# Refining a minibinder against PTS sugar transporter subunit IIB

The target was PTS sugar transporter subunit IIB from Lactobacillus.

Target sequence: MRVLLSCGGKMSSSQLAEYIEDAAKKRNIDDIKVDATSIDAIEDDIQNANYDLVLLAPQVSYRADYIRKEYLDSKNIPLKLIKGSLYNPIHANELLDDIIKFKEKGEEQK

Starting binder sequence: SEAEEKANRLLELAKNGDDEEAAKLLTEIRKEPGPKQDEFFDKLVEKAQQPGAEPIVDVIKRVARNNGMEDYAEFFEDVLN

Modelled complex:
Amino acid sequence: MRVLLSCGGKMSSSQLAEYIEDAAKKRNIDDIKVDATSIDAIEDDIQNANYDLVLLAPQVSYRADYIRKEYLDSKNIPLKLIKGSLYNPIHANELLDDIIKFKEKGEEQK
Amino acid sequence: SEAEEKANRLLELAKNGDDEEAAKLLTEIRKEPGPKQDEFFDKLVEKAQQPGAEPIVDVIKRVARNNGMEDYAEFFEDVLN
């Protein structure tokens, strides 16, 4: 499963993506990859790779409707908003749980 | 700036209880390209952090929810308060 995490603010999304992948490694999960991007690069990243899920940082959540309509709905890619209280490396396991839930839900709702 | 004028306008409409006009303004902003929305929200956040803004922010959240702007309502809930 490939996840695209959008950076929007002071905390680097690449650091958060790394913490999520480290949490997966500790749980012996090796089929989840999290790539970090900026909000300005997101359309290019979607076009240049096959992502299964997009996560938006709270600082750019207001862009969600535009991104869904312009880039994600045509490819059937879900977008989830990260709540501000969870946008922190301390919550990497909780974010990982949400990613796993989307993976399982998507496979069942085929 | 245009972004600052729109942010001031939204806050004034919300303060005055002009929910219908506030919804129209948000709808217009939502149609703009991403960079224009960034400018508006940067100014709105700056102004909404002033003391006493909490009731005005509550109105703006209500306007977004009642008009189906889930992305805006989530932003206002997570970032403005």
């Amino acid at each position: 499963m490939r996840v695209l995490l959008s950076c929007g603010g002071k905390m680097s999304s690449s650091q958060l993506a790394e913490y999520i992948e480290d949490a997966a490694k500790k749980r012996n999960i090796d089929d989840i990859k999290v790539d970090a991007t900026s909000i300005d690069a997101i359309e290019d990243d979607i076009q240049n790779a096959n992502y299964d899920l997009v996560l938006l940082a709270p600082q750019v959540s207001y862009r969600a409707d535009y991104i869904r309509k312009e880039y994600l709905d045509s490819k059937n890619i879900p977008l989830k908003l990260i709540k501000g209280s969870l946008y922190n490396p301390i919550h990497a396991n909780e974010l990982l749980d949400d990613i796993i839930k989307f993976k399982e839900k998507g496979e069942e709702q085929k | 700036s245009e972004a600052e004028e729109k942010a001031n306008r939204l806050l004034e409409l919300a303060k005055n209880g002009d929910d219908e006009e506030a919804a129209k303004l948000l709808t217009e902003i939502r149609k703009e390209p991403g960079p224009k929305q960034d400018e508006f929200f940067d100014k709105l956040v700056e102004k909404a952090q002033q003391p006493g803004a909490e009731p005005i922010v509550d109105v703006i959240k209500r306007v977004a929810r009642n008009n189906g702007m889930e992305d805006y309502a989530e932003f206002f809930e997570d970032v403005l308060n």

All structures and effects on binding were computed predictions, not measurements.

## Helices 3 and 5 of the binder

Round 1 changed binder Phe41 to Tyr, Asp71 to Asn and Tyr72 to Met. Both original rings lay against target Tyr62, while Asp71 hydrogen-bonded to the backbone of target Asp65. In the model, these mutations appeared to leave the binder worse at binding, so the starting design remained the reference. The variant could not be placed reliably on the target, leaving the cause open.

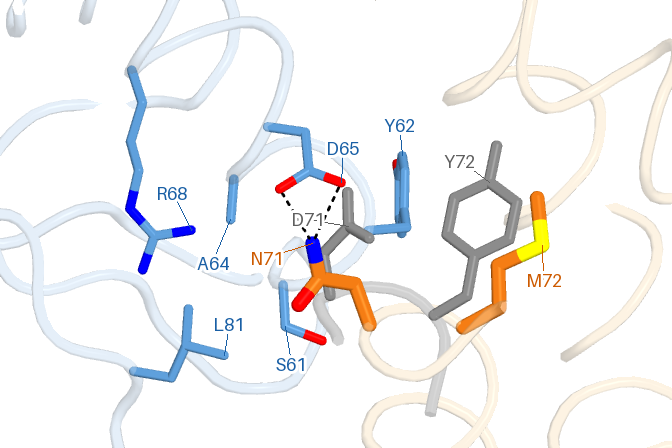
Asp71 to Asn and Tyr72 to Met near target Tyr62 and Asp65, with old side chains gray, new ones orange and target residues blue. The close-ups each come from a single predicted structure, whose polar contacts are dashed; the discussion ignores those that don't recur across predictions.

Round 2 changed Glu74 to Ala and Asp78 to Lys. Glu74 had rested on target Leu81, and Asp78 had grazed target Ile82, Lys83 and Gly84. The variant was predicted to be a compromised binder and was dropped. Its pose was uncertain, but alanine may have offered too little packing, or lysine may have repelled target Lys83.

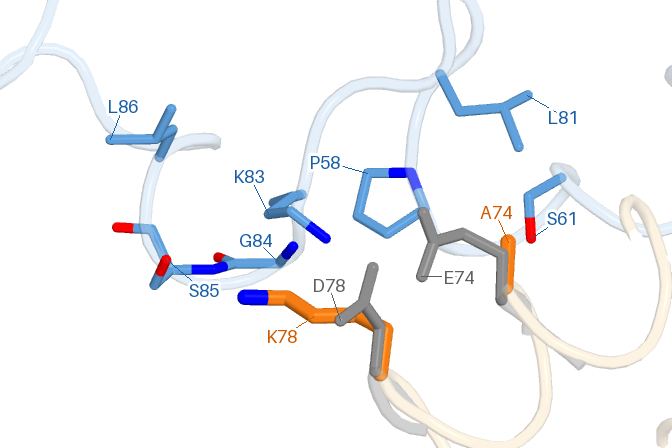
Glu74 to Ala and Asp78 to Lys, overlaid on the reference pose near target Leu81 and Lys83.

Round 3 changed Asp71 to Leu, Tyr72 to Lys and Phe75 to Met. Asp71 had bonded to target Asp65, both rings had met target Tyr62, and Phe75 also reached target Gln59. Predicted affinity fell sharply. No dependable pose emerged, plausibly because so much aromatic surface disappeared at once.

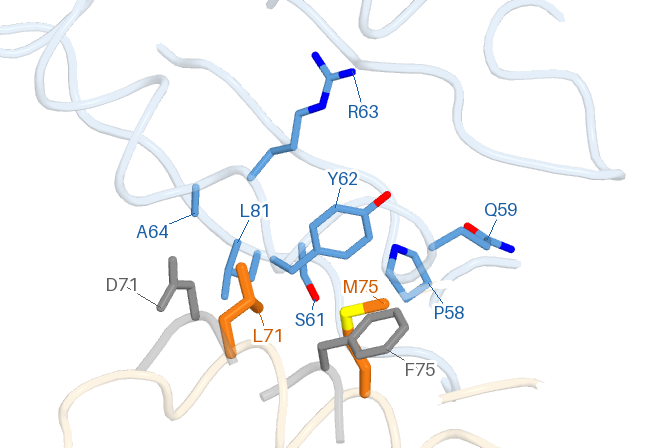
Asp71 to Leu and Phe75 to Met, overlaid on the reference pose near target Gln59 and Tyr62.

Round 4 changed Pro35, which skimmed target Arg63, to Lys, and Glu74, against target Leu81, to Val. In the model, the pair appeared to improve binding, and this variant became the reference. Lys35 remained peripheral, but Val74 nestled against target Pro58, Ser61 and Leu81. Binder Asp38 and Val79 also gained packing against target Tyr62 and Gln59, respectively. A branched hydrocarbon probably suited the largely nonpolar patch better than a carboxylate, although valine was not tested alone.

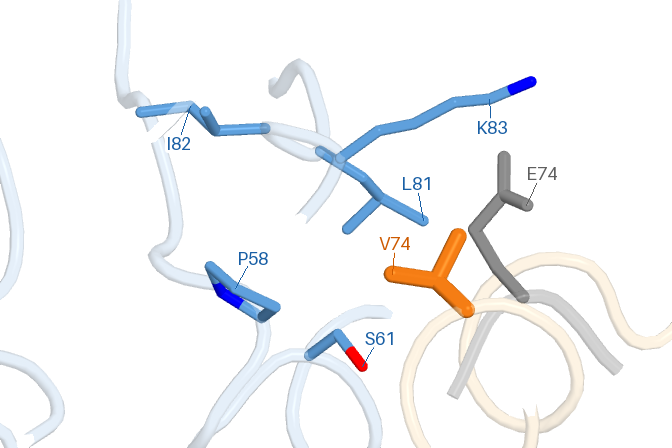
Glu74 to Val beside target Pro58, Ser61 and Leu81.

Round 5 changed Phe41 to Ala, Ala53 to Met and Asn81 to Gln. Only Phe41 had a steady partner, target Tyr62. The variant behaved as an improved binder in the prediction and became the reference. Ala41 still reached Tyr62, and binder Asp71 now met that ring while losing its contacts with target Ala64 and Asp65. The smaller side chain may have let the helices settle differently around the tyrosine.

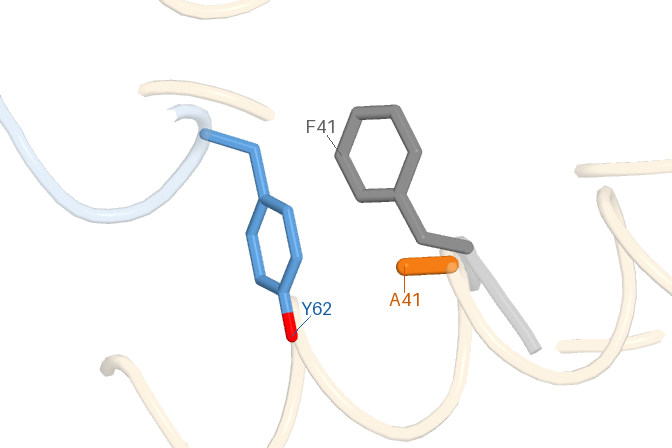
Phe41 to Ala beside target Tyr62.

## The edges near target Tyr66 and Gly84

Round 6 changed Arg30 to Leu, Lys31 to Glu and Asp71 to Arg. Arg30 had formed a salt bridge with target Asp65, Lys31 had brushed target Tyr66, and Asp71 had engaged target Ser61 and Tyr62. Computed affinity dropped steeply, and the reference was kept. No reliable pose was found; leucine's inability to form the salt bridge was one plausible cause.

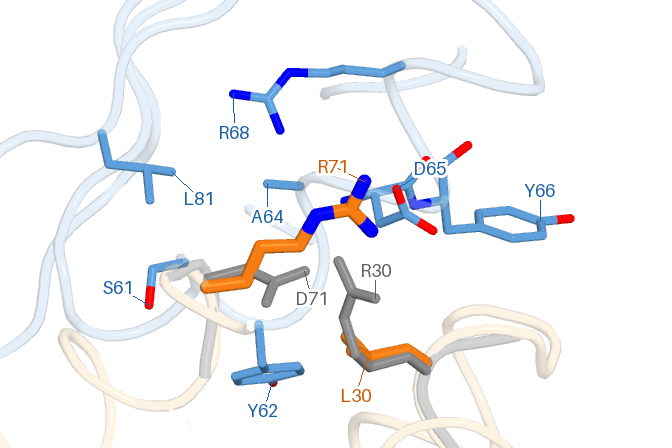
Arg30 to Leu and Asp71 to Arg, overlaid on the reference pose near target Tyr62 and Asp65.

Round 7 changed Glu32 to Leu, Asp71 to Glu and Asp78 to Glu. On the target, Glu32 had grazed Tyr66, Asp71 had met Ser61 and Tyr62, and Asp78 had hydrogen-bonded to the Gly84 backbone. Modelled binding appeared no better or worse, and the mutations were not kept. The longer Glu71 and Glu78 additionally reached target Ala64 and Pro58, respectively, but binder Val79 lost Pro58, perhaps cancelling the gains.

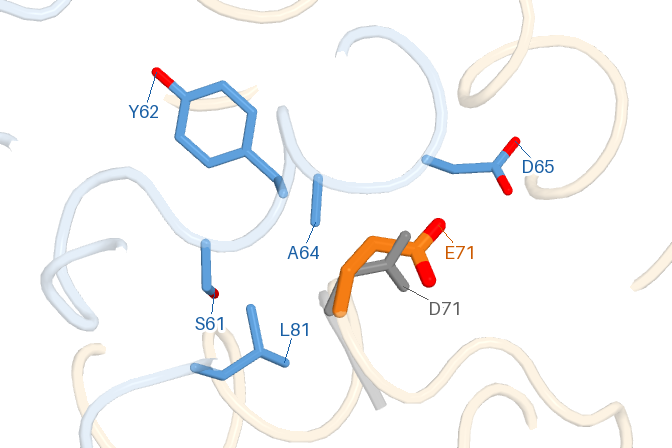
Asp71 to Glu beside target Ser61, Tyr62 and Ala64.

Round 8 changed Lys35 to Ser, Val74 to Ala and Asp78 to Gln. Lys35 had skimmed target Arg63, Val74 had covered target Pro58, Ser61 and Leu81, and Asp78 had bonded to target Gly84. The variant was predicted to be a poorer binder than the reference. Gln78 kept the hydrogen bond, but Ala74 scarcely reached its patch, and binder Val79 lost target Pro58 and Gln59. As in round 2, alanine seemed too small here.

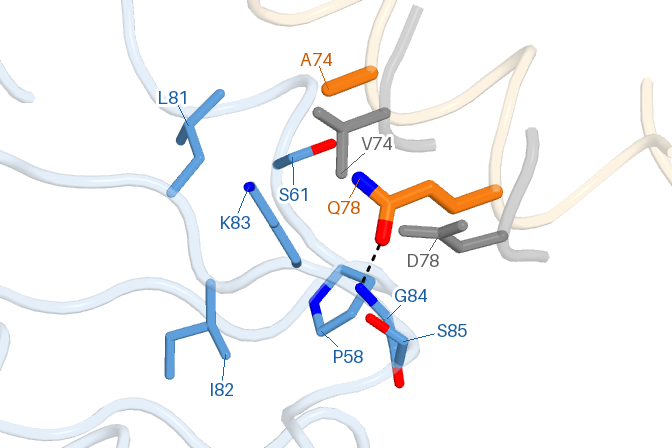
Val74 to Ala and Asp78 to Gln near target Pro58, Leu81 and Gly84.

## Helix 3 and its surroundings

Round 9 changed Glu32 to Ala, Pro33 to Phe and Asp38 to Met. The first two had bordered target Tyr66, while Asp38 had touched target Ile39, hydrogen-bonded to target Tyr62 and formed a salt bridge with target Arg63. In the model, the mutations appeared to weaken binding. Both loop positions lost contact, and Met38 only leaned on Ile39 and Arg63. Nonpolar packing probably could not replace the carboxylate's polar bonds.

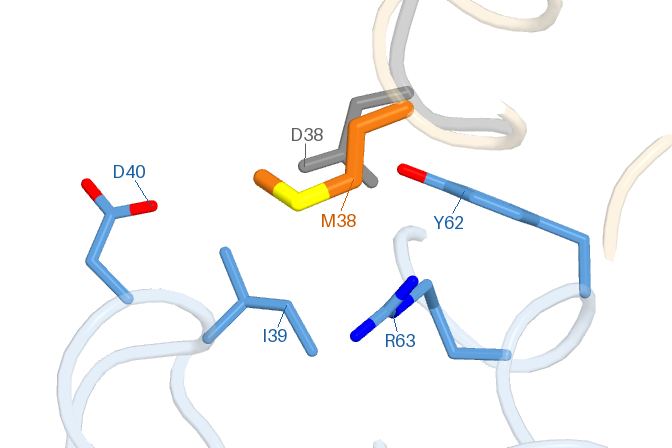
Asp38 to Met among target Ile39, Tyr62 and Arg63.

Round 10 changed Pro33 to Ile, Ala41 to Tyr and Tyr72 to Ala. Pro33 had rested on target Tyr66, and the others on target Tyr62. The variant behaved as a compromised binder in the prediction. Ile33 hardly reached Tyr66, Tyr41 met Tyr62, and Ala72 had no lasting contact. A ring at position 41 apparently could not substitute for one at 72.

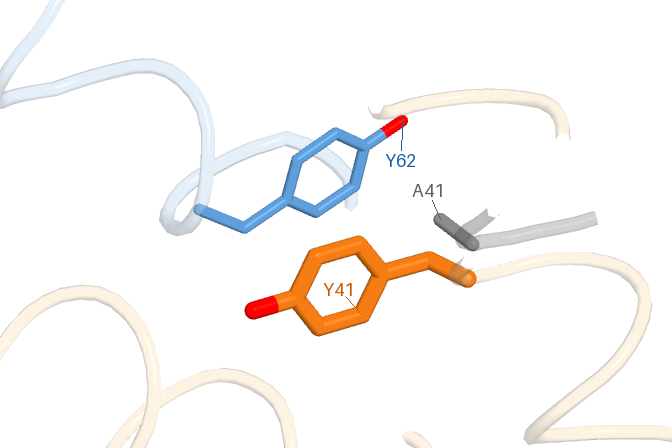
Ala41 to Tyr beside target Tyr62.

Round 11 changed Gln37 to Tyr, Ala41 back to Phe and Glu70 to Gln. Gln37 and Ala41 had flanked target Tyr62, and Glu70 had brushed target Leu81 and Lys83. Predicted affinity fell, leaving the round 5 design as the reference. Phe41 touched Tyr62, but Tyr37 and Gln70 found no steady partners, and binder Val74 lost target Pro58. Extra bulk on helix 3 may have disturbed the fit.

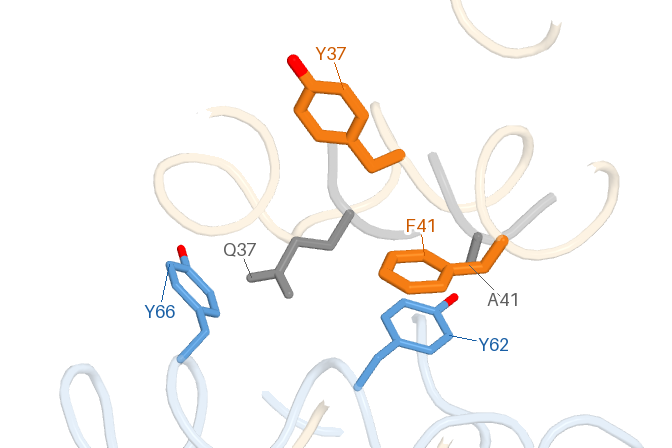
Gln37 to Tyr and Ala41 to Phe near target Tyr62 and Tyr66.

Round 12 changed Asp38 to Glu, Glu70 to Tyr and Phe75 to Leu. On the target, Asp38 had bonded to Tyr62 and Arg63, Glu70 had skirted Leu81 and Lys83, and Phe75 had engaged Gln59, Ser61 and Tyr62. Modelled binding appeared far worse. Without a trustworthy pose the cause was unclear, although the acid's length or the missing ring could have mattered.

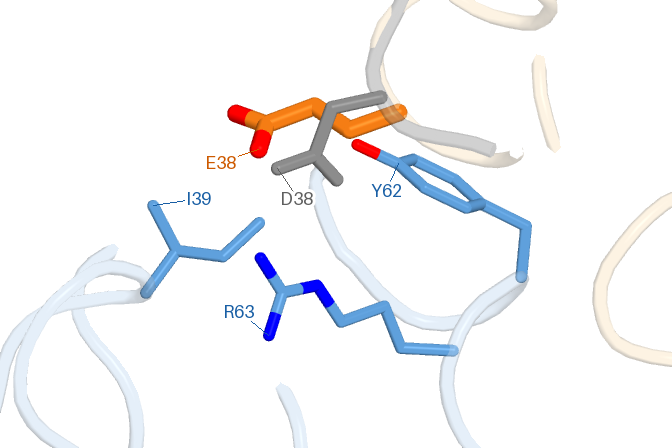
Asp38 to Glu, overlaid on the reference pose near target Ile39, Tyr62 and Arg63.

## Helices 1, 2 and 4 around the interface

Round 13 changed binder Glu4 to Asp and Asp58 to Arg, neither of which had consistently touched the target. The variant was predicted to be an improved binder and became the reference. The new residues made no steady contact either, while binder Asp71 lost target Tyr62, Phe75 lost target Gln59, and Asp78 lost its bond to target Gly84. The contacts did not explain the gain.

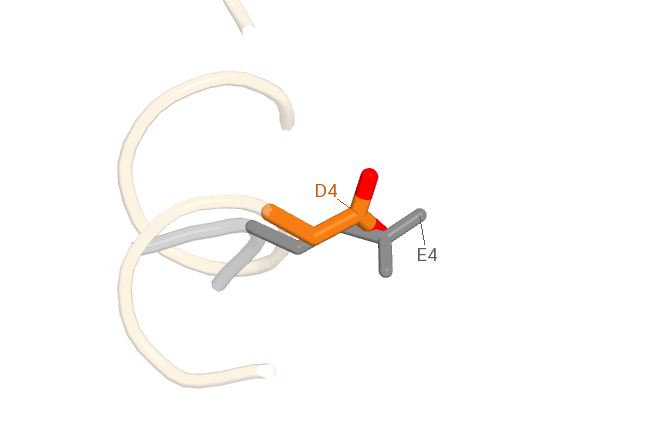
Glu4 to Asp, with no target residue near enough to draw.

Round 14 changed Arg30 to Phe, Gln37 to Ala and Ile60 to Val. Arg30 had paired with target Asp65, Gln37 had lain against target Tyr62, and Ile60 had no regular target partner. Computed affinity fell greatly. Phe30 and Ala37 both touched Tyr62, but the salt bridge vanished, as did a backbone hydrogen bond from binder Gly34 to target Arg63. Together with round 6, this suggested that the charge pair mattered.

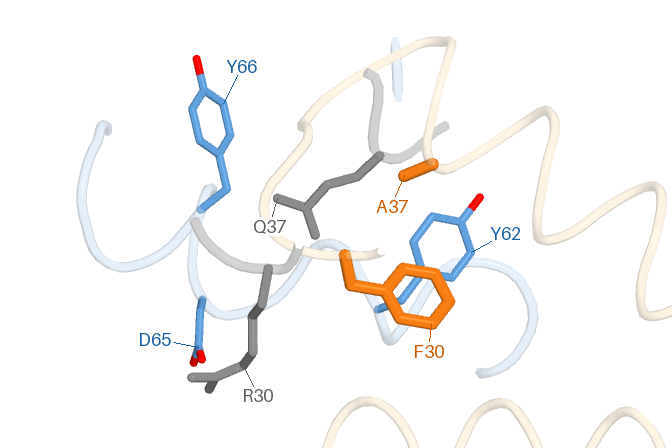
Arg30 to Phe and Gln37 to Ala near target Tyr62, Asp65 and Tyr66.

## Helix 5 against target Tyr62

Round 15 changed Pro33 to Gly, Tyr72 to Leu and Phe75 to Arg. Pro33 had grazed target Tyr66, and both aromatic rings had pressed against target Tyr62. In the model, the mutations appeared to leave the binder much worse at binding. It had no dependable pose, echoing round 3, which had also removed both rings.

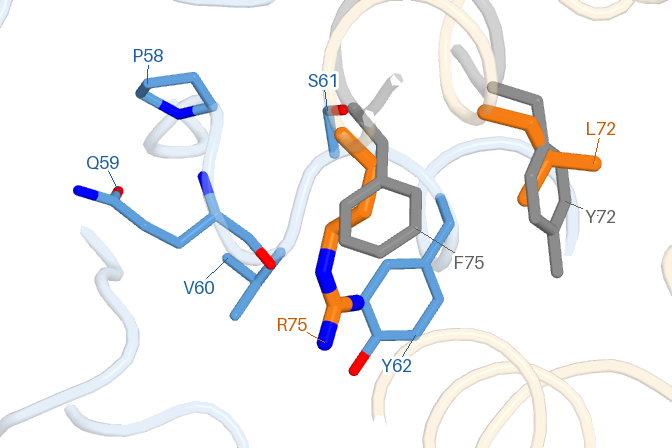
Tyr72 to Leu and Phe75 to Arg, overlaid on the reference pose near target Gln59 and Tyr62.

Round 16 changed binder Lys61 to Val, Asp71 to Glu and Tyr72 to Phe. Lys61 had no steady target contact, Asp71 had made a backbone hydrogen bond to target Ser61, and Tyr72 had met target Tyr62. The variant behaved as an improved binder in the prediction and became the reference. Glu71 kept the bond and reached target Tyr62 and Ala64, while Phe72 preserved the ring contact. Binder Glu70 settled against target Leu81, and Phe75 regained target Gln59. Broader packing probably helped, but Glu71 had also featured in the neutral round 7, so it could not take sole credit.

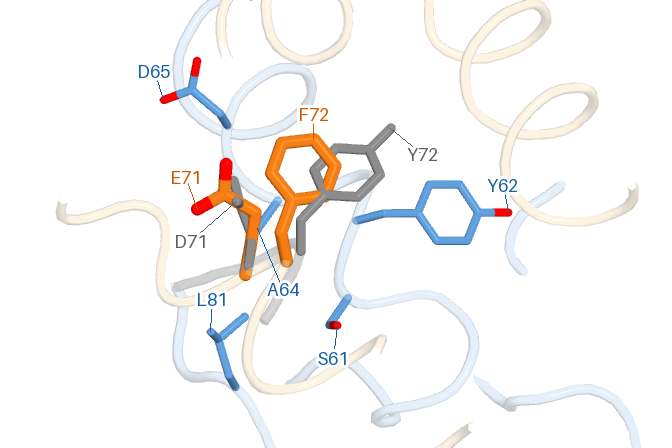
Asp71 to Glu and Tyr72 to Phe beside target Ser61, Tyr62 and Ala64.

Round 17 changed Pro33 to Val, Glu71 to Gln and Phe72 to Trp. Pro33 had skimmed target Tyr66, Glu71 had engaged target Ser61, Tyr62 and Ala64, and Phe72 had rested on Tyr62. Predicted affinity fell sharply. Val33 lay against Tyr66, Trp72 still met Tyr62, and Gln71 traded Ala64 for a hydrogen bond to target Asp65. These contacts did not account for so large a loss, though tryptophan may have been too bulky.

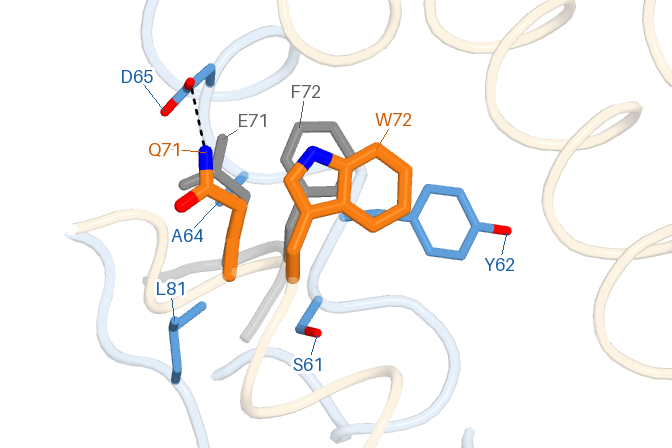
Glu71 to Gln and Phe72 to Trp near target Tyr62, Ala64 and Asp65.

## The whole interface

The round 16 design was the best overall. It carried the mutations of rounds 4, 5, 13 and 16, had a confidently modelled interface, and was predicted to bind far better than the starting design.

Final binder sequence: SEADEKANRLLELAKNGDDEEAAKLLTEIRKEPGKKQDEFADKLVEKAQQPGMEPIVRVIVRVARNNGMEEFAVFFEDVLQ

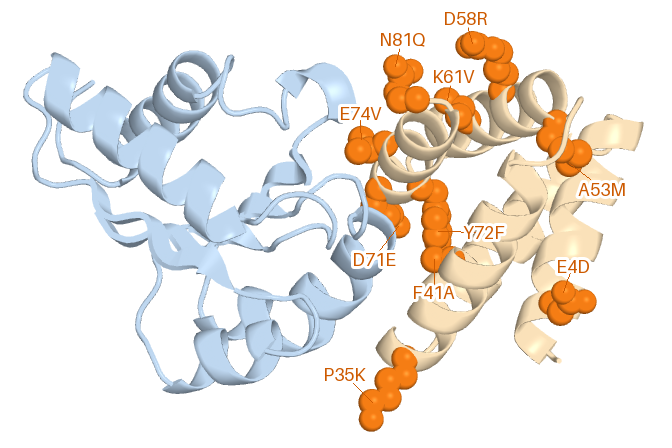
The final complex, with the target pale blue, the binder pale orange and side chains that differ from the start as orange spheres.

The predictions favored a binder that surrounded target Tyr62, using phenylalanines at positions 72 and 75, glutamine at 37 and a small alanine at 41. Around that center they favored complementary charges, with binder Arg30 facing target Asp65 and binder Asp38 bonding to target Arg63 and Tyr62. An acidic residue at binder position 71, ultimately glutamate, and a valine at 74 covering target Pro58 and Leu81 completed the preferred surface.

Because mutations always came in groups, these preferences were inferences, and one gain arose away from the interface altogether. Within those limits, the predictions argued against replacing binder Arg30, Pro33, Asp38 or Phe75, adding rings at 37 or 41, removing the acid at 71, shrinking 74 to alanine, or giving 72 either a nonaromatic side chain or tryptophan.